# Designing a helical minibinder for a Phycisphaerae protein tyrosine phosphatase

A binder for this site has to cover aromatic and methionine side chains while also accommodating the amides and charged groups among them. Burying the first kind is usually favorable, but burying the second costs water contacts that need replacing. The target is a protein tyrosine phosphatase from Phycisphaerae, and the binder is a 94-residue helical protein.

Target sequence: MAKTSVLFVCMGNICRSPAAESFFRKEVELAGLSTSFDIDSAGTGGWHKGAPPDSRMQEAAEKQGLYISGSARQVCKADFDHFDWIFCMDDDNYANLMSMGANPKSTFKLLPFTGHDSIEDVPDPYYGGEEGFNFVVRLIHEASKKLLNKLT

Starting binder: ESVEELFERILRRFRRFMLELFEYLSEEDQERMMRRFREVVASRDEKAFYSFMKLLEMALAFIIKYDLSDEILDRLYEFYEELERLFQRWRREQ

Backbone model:
Amino acid sequence: MAKTSVLFVCMGNICRSPAAESFFRKEVELAGLSTSFDIDSAGTGGWHKGAPPDSRMQEAAEKQGLYISGSARQVCKADFDHFDWIFCMDDDNYANLMSMGANPKSTFKLLPFTGHDSIEDVPDPYYGGEEGFNFVVRLIHEASKKLLNKLT
Amino acid sequence: ESVEELFERILRRFRRFMLELFEYLSEEDQERMMRRFREVVASRDEKAFYSFMKLLEMALAFIIKYDLSDEILDRLYEFYEELERLFQRWRREQ
């Protein structure tokens, strides 16, 4: 049975993209579609390789009853051949993926793809304050629910 | 030595590295990097660290695009490590 493969990409793969991966995986599980999807995340950079999700991001998710798991990795060329859908978080992610050779027909920013009409980018909370993590967790969770509807 | 002084020193060293990269890049890609560099120079506090990290990400994407050497890649990762250590120090001092 053919699976739909989905990759989430941000800069470091410790905040936004592992959250998107984890939240989307949970939505797929709740819908009974686990055998229909292959879900992963990666970063445009490799400097956090092997790192778990950022503890501030995990704390923000847990306060909202959500879970984030993963081990950071850098996106590679094989990802561009393997994944049917690549969802990145902001314009910088998109530009860098294009420079790395990603296919524009399968690469999209998450929020515009899911029909969010007032915000186009998921902001990077890593360099900001605590409020940024809470906002980003809620934003990605909302997008993950919409994404499942768009892909089914 | 203050966080600001260290940041400026890292940035000056990165500027020299960036100009070395320009030898390999198209004029368009050079202009994109220079624009990002100017944004770093104009930034303060956490925005400066964020902007500089985005500049390092752009450099990484170009190293991959132009298939540059592992030596160049290793030099870029040294900037990542320095900037991250400085950011963590900056956070503690706030």

All structures and outcomes here are computed, with each predicted complex judged at its interface, and none is measured. A script chooses the edits and applies them to the running best, which is initially the starting binder. The binder meets the target mainly through its helices 3 and 4.

## The middle of helix 3

Design 1 makes the edit Leu60→Ala and is a better predicted binder than the start. The leucine rests on the target's Gly45 and Trp47, whereas alanine only grazes that loop. Elsewhere, binder Glu57 gains hydrogen bonds to target Asn93 and Asn96, and binder Lys54 packs against target Asp92, although binder Phe87 leaves target Tyr126. Removing bulk probably lets the helix settle where its polar groups pair more effectively. Ala60 is carried forward.

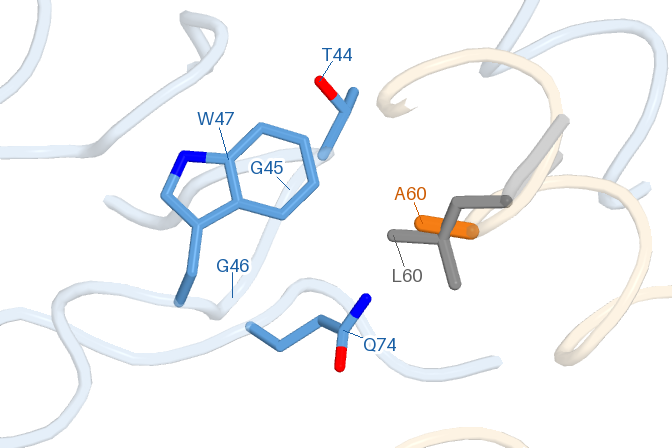
Leu60→Ala beside target Thr44, Gly45 and Trp47, with the old side chain in gray, the new one in orange and target residues in blue. Throughout, dashed lines are the polar contacts of just the one model drawn; the text goes by what most predictions agree on, which may be fewer bonds.

Design 2 introduces Ala61→Glu, and predicted affinity is far lower. Ala61 sits against the target's Asn96 and Met100; with glutamate there, the binder has no reliably modelled placement. The likely problem is that a spot suited to a methyl group cannot take a longer side chain, particularly a charged one.

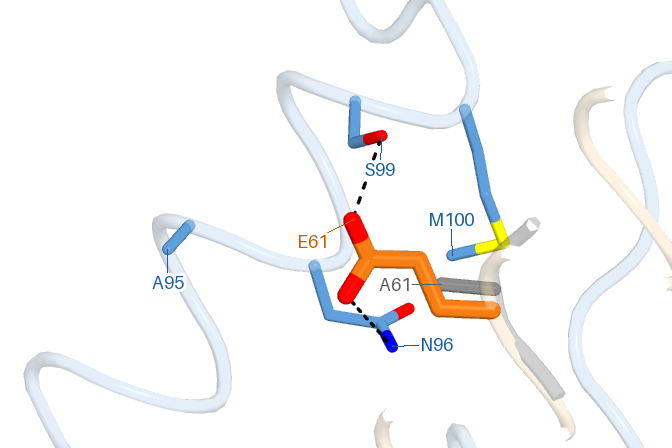
Ala61→Glu with target Asn96, Ser99 and Met100.

Design 3, with Lys54→Glu and Ala61→Leu, is a much poorer predicted binder. No convincing complex emerges. The first edit replaces the salt-bridge partner of target Asp92 with a like charge, and the second adds bulk against target Asn96 and Met100. Either could be responsible, though crowding would account for both substitutions at position 61.

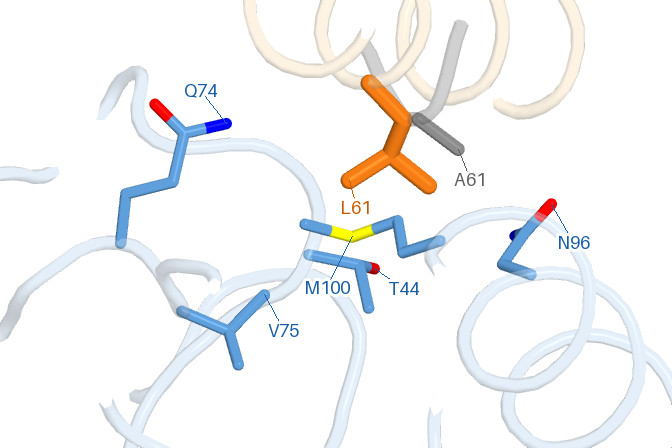
Ala61→Leu with target Thr44, Asn96 and Met100.

## The aromatic loops

Design 4 combines Tyr80→His and Glu84→Asp on helix 4, and predicted affinity is higher. Tyr80 lies against target Trp47 and His48 and hydrogen-bonds to the latter. The smaller histidine gives up His48, but both packs on Trp47 and hydrogen-bonds to it. Asp84 keeps the glutamate's hydrogen bond to target Tyr126. Binder Tyr77 also gains a hydrogen bond to the backbone of target Gly46, and binder Glu57 now touches target Asp92. Shorter side chains may let helix 4 fit more closely, but their contributions cannot be separated. Both edits join the running best.

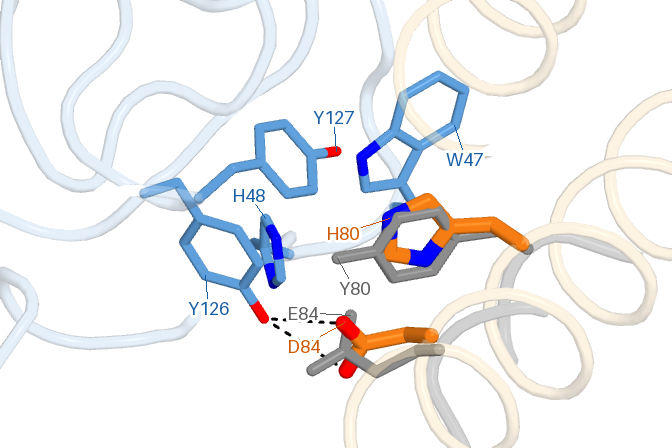
Tyr80→His and Glu84→Asp with target Trp47, His48, Tyr126 and Tyr127.

With Met53→Phe, design 5 leaves predicted affinity about the same. The methionine reaches both Met11 and Tyr127 of the target, while phenylalanine touches only Tyr127. Contact between the rings may make up for what the flexible chain provided. Met53 stays.

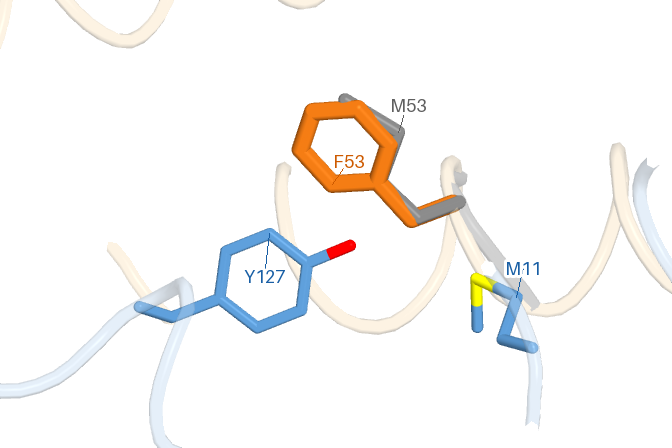
Met53→Phe with target Met11 and Tyr127.

## The polar center and the Trp47 loop

Design 6 pairs Glu57→Tyr with Tyr77→Phe and is a far poorer predicted binder. In the running best, Glu57 fits against target Met11 and hydrogen-bonds to target Thr44, Asn93 and Asn96. Binder Tyr77 hydrogen-bonds to target Gln74 and the Gly46 backbone. The variant cannot be placed with confidence. A bulky ring is probably a poor substitute for the carboxylate, and phenylalanine lacks the tyrosine's hydroxyl, so both edits are suspects.

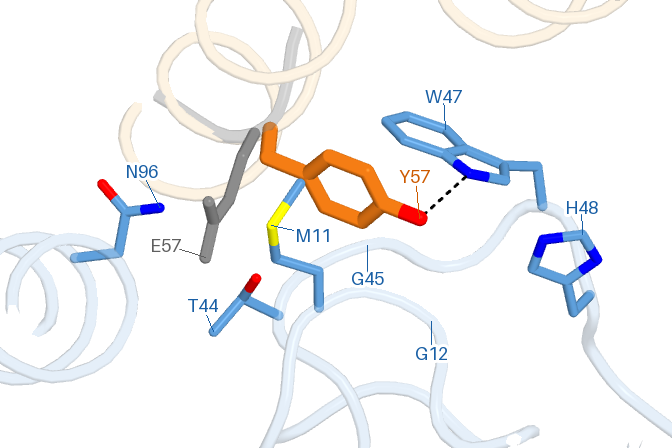
Glu57→Tyr with target Met11, Thr44, Trp47 and Asn96.

For design 7, Glu57→Ser and Tyr77→Thr, predicted affinity is lower. Serine still hydrogen-bonds to target Thr44 and Asn96 but loses Asn93. Threonine touches target Trp47 without the tyrosine's hydrogen bonds, and the salt bridge from binder Lys54 to target Asp92 disappears. These small polar residues seem to fit while doing only part of the work.

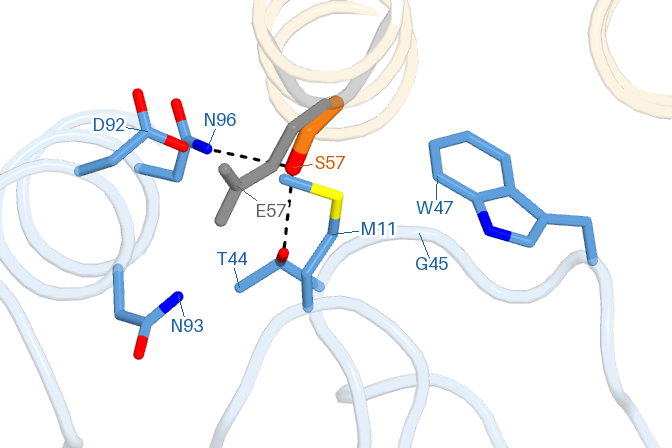
Glu57→Ser with target Thr44, Asn93 and Asn96.

## The hydrophobic flanks

Design 8 carries Leu56→Phe and Ile64→Met and is a better predicted binder. Phe56 lies on target Trp47 as the leucine does, now ring against ring. Met64 stays on target Lys77 and Met100, exchanging contact with Gln74 for Val75. Additional packing forms between binder Phe49 and target Tyr127, binder Tyr50 and target Asp124, and binder Met53 and target Trp47.

There are polar losses: target Lys77 loses its hydrogen bonds to the binder backbone and its salt bridge with binder Asp67, and binder Tyr77 no longer hydrogen-bonds to target Gly46. Broader packing apparently outweighs them, though neither edit can be credited alone. Both are carried forward.

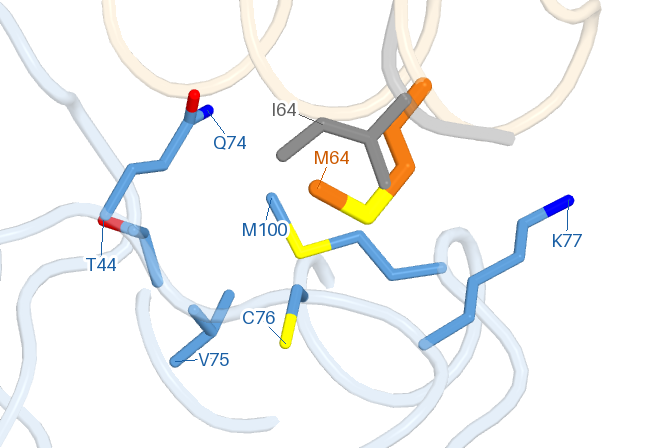
Ile64→Met with target Val75, Lys77 and Met100.

Design 9 tries Leu76→Arg and Arg91→Lys, and predicted affinity falls sharply. Leu76 only brushes target Trp47, while arginine packs on it and hydrogen-bonds to the backbone of target Gly45. Lys91 remains a positive charge near the target's Arg56. Binder Met64 gains contact with target Cys76, and binder Phe62 loses target Ser99. These changes do not explain so large a drop, although partly burying the new arginine may be costly.

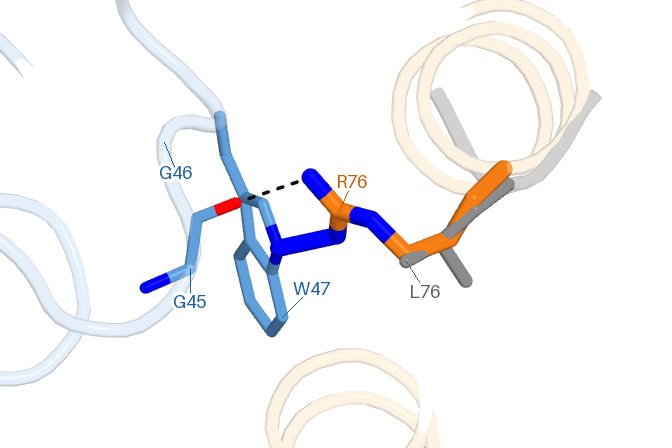
Leu76→Arg with target Gly45, Gly46 and Trp47.

## Around Asp92, Trp47 and Tyr127

Glu57→Arg and Arg91→Val make design 10 a much poorer predicted binder. It has no dependable modelled position on the target. Valine removes a like charge near target Arg56, which in principle should help. Suspicion therefore falls on position 57, where a long hydrogen-bond donor replaces the acceptor serving target Thr44, Asn93 and Asn96.

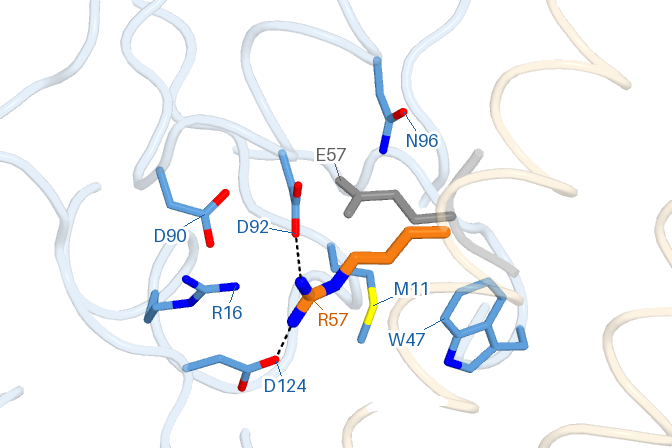
Glu57→Arg with target Met11, Asp90, Asp92 and Asn96.

Design 11 makes the edits Glu46→Val and Phe56→Ile, with little change in predicted affinity. Valine packs on target Tyr127, which the glutamate hardly reaches. Isoleucine keeps the contact with target Trp47, and binder Tyr77 regains its hydrogen bond to target Gly46. Position 56 thus appears to accept several hydrophobic shapes, unless the edits offset each other. Neither is kept.

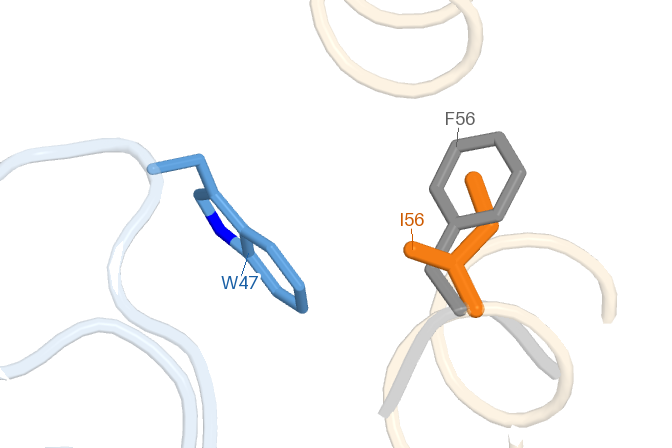
Phe56→Ile with target Trp47.

In design 12, Lys54→Arg and Met58→Tyr give about the same predicted affinity. Arginine preserves the salt bridge to target Asp92 but not the lysine's packing. Met58 scarcely meets target Asn96, whereas tyrosine packs on Asn96 and Asp92 and hydrogen-bonds to the aspartate. Binder Arg32 gains a hydrogen bond to target Ser99, but binder Glu57 loses its bond to target Asn96. Gains and losses plausibly cancel, and the running best is unchanged.

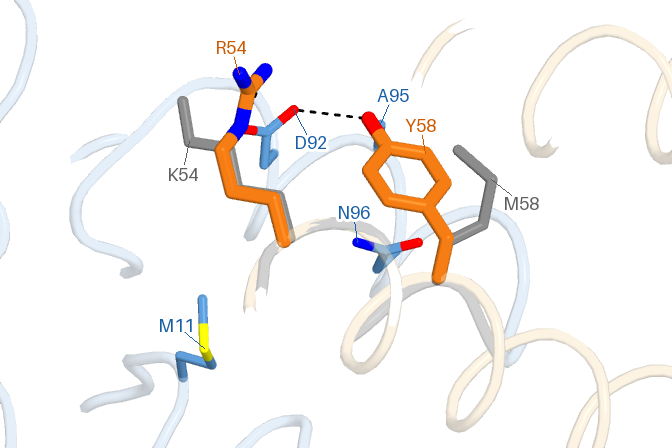
Lys54→Arg and Met58→Tyr with target Asp92 and Asn96.

Design 13 combines Lys54→Arg with Glu57→Arg, and predicted affinity is much lower. The prediction settles on no trustworthy arrangement. Since Arg54 is tolerated in design 12, Arg57 is the likelier cause. The nearby target Asp92 might seem to invite a positive charge, but the threonine and asparagines around it appear better served by glutamate.

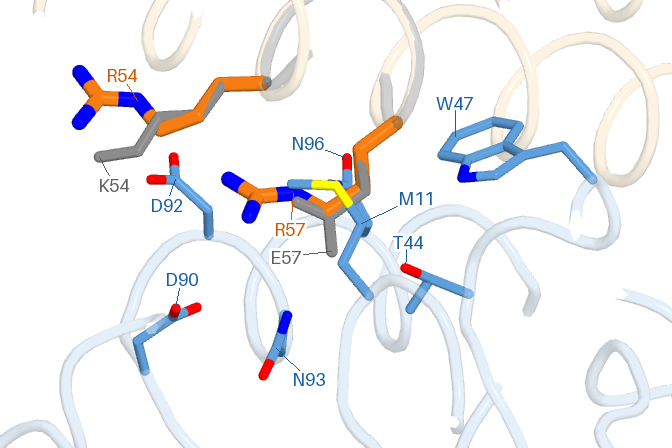
Glu57→Arg and Lys54→Arg laid onto the earlier design's pose, with target Thr44, Asp92, Asn93 and Asn96.

## The rim and center of the site

With Phe62→Ala and Tyr77→Trp, design 14 is a far poorer predicted binder. Phe62 rests on target Ser99, while alanine makes no consistent contact. Tryptophan covers the same target residues as the tyrosine, Gly46 and Trp47. The contacts alone say little about the size of the loss. Removing one ring could loosen the binder's own packing, or enlarging the other could strain the fit.

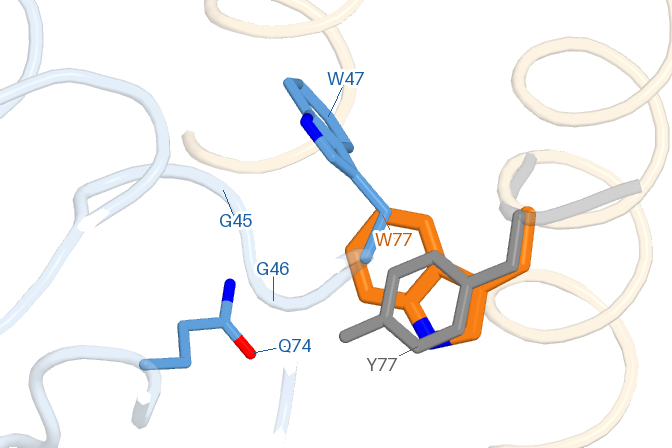
Tyr77→Trp with target Gly45, Gly46, Trp47 and Gln74.

Design 15 introduces Glu46→Ser and Glu57→Lys, and its predicted affinity is far lower. No credible docked structure results. Glu46 is peripheral, just skimming target Tyr127, and its replacement is tolerated in design 11. The stronger suspect is Lys57, which, like arginine, cannot accept hydrogen bonds as the glutamate does.

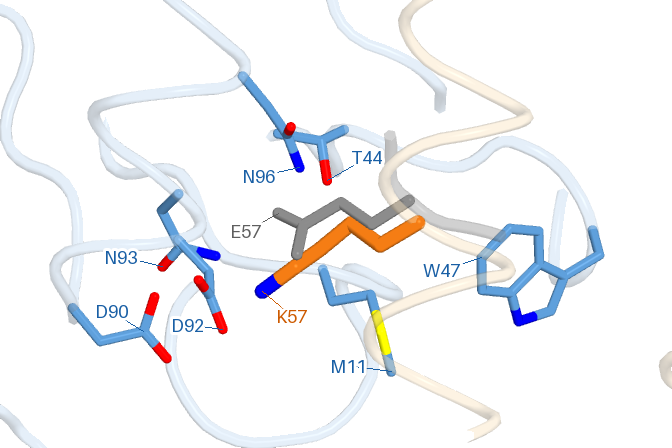
Glu57→Lys with target Thr44, Asp92, Asn93 and Asn96.

## What the predictions favor

Design 8 is the best overall, with a confidently modelled interface and much higher predicted affinity than the start. It carries Leu56→Phe, Leu60→Ala, Ile64→Met, Tyr80→His and Glu84→Asp.

Final binder: ESVEELFERILRRFRRFMLELFEYLSEEDQERMMRRFREVVASRDEKAFYSFMKLFEMAAAFIMKYDLSDEILDRLYEFHEELDRLFQRWRREQ

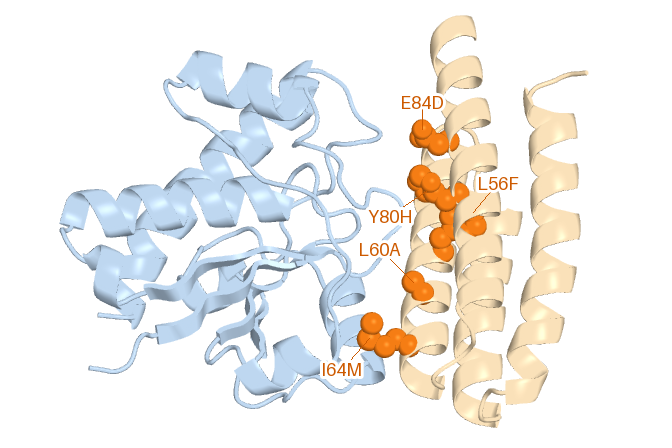
The final complex, with the target in pale blue, the binder in pale orange and side chains that differ from the start as orange spheres.

At the center, the predictions favor glutamate at binder position 57, facing target Thr44, Asn93 and Asn96. Every design that replaces it is a poorer predicted binder, although each also carries another edit. Nearby, they favor alanine at binder positions 60 and 61, and lysine or arginine at 54 to pair with target Asp92.

Around that center, target Trp47 is covered by a hydrophobic residue at binder position 56, together with binder Met53, Tyr77 and His80. Target Tyr127 takes packing from binder Phe49, Tyr50, Met53 and Phe87, while target Tyr126 hydrogen-bonds to a carboxylate at binder position 84. Binder Met64 covers target Val75 and Met100.

The predictions argue against added bulk or charge at binder position 61, and against positive or aromatic residues at 57. On evidence from paired edits only, they also discourage an acid at 54, arginine at 76, and replacing Phe62 or Tyr77.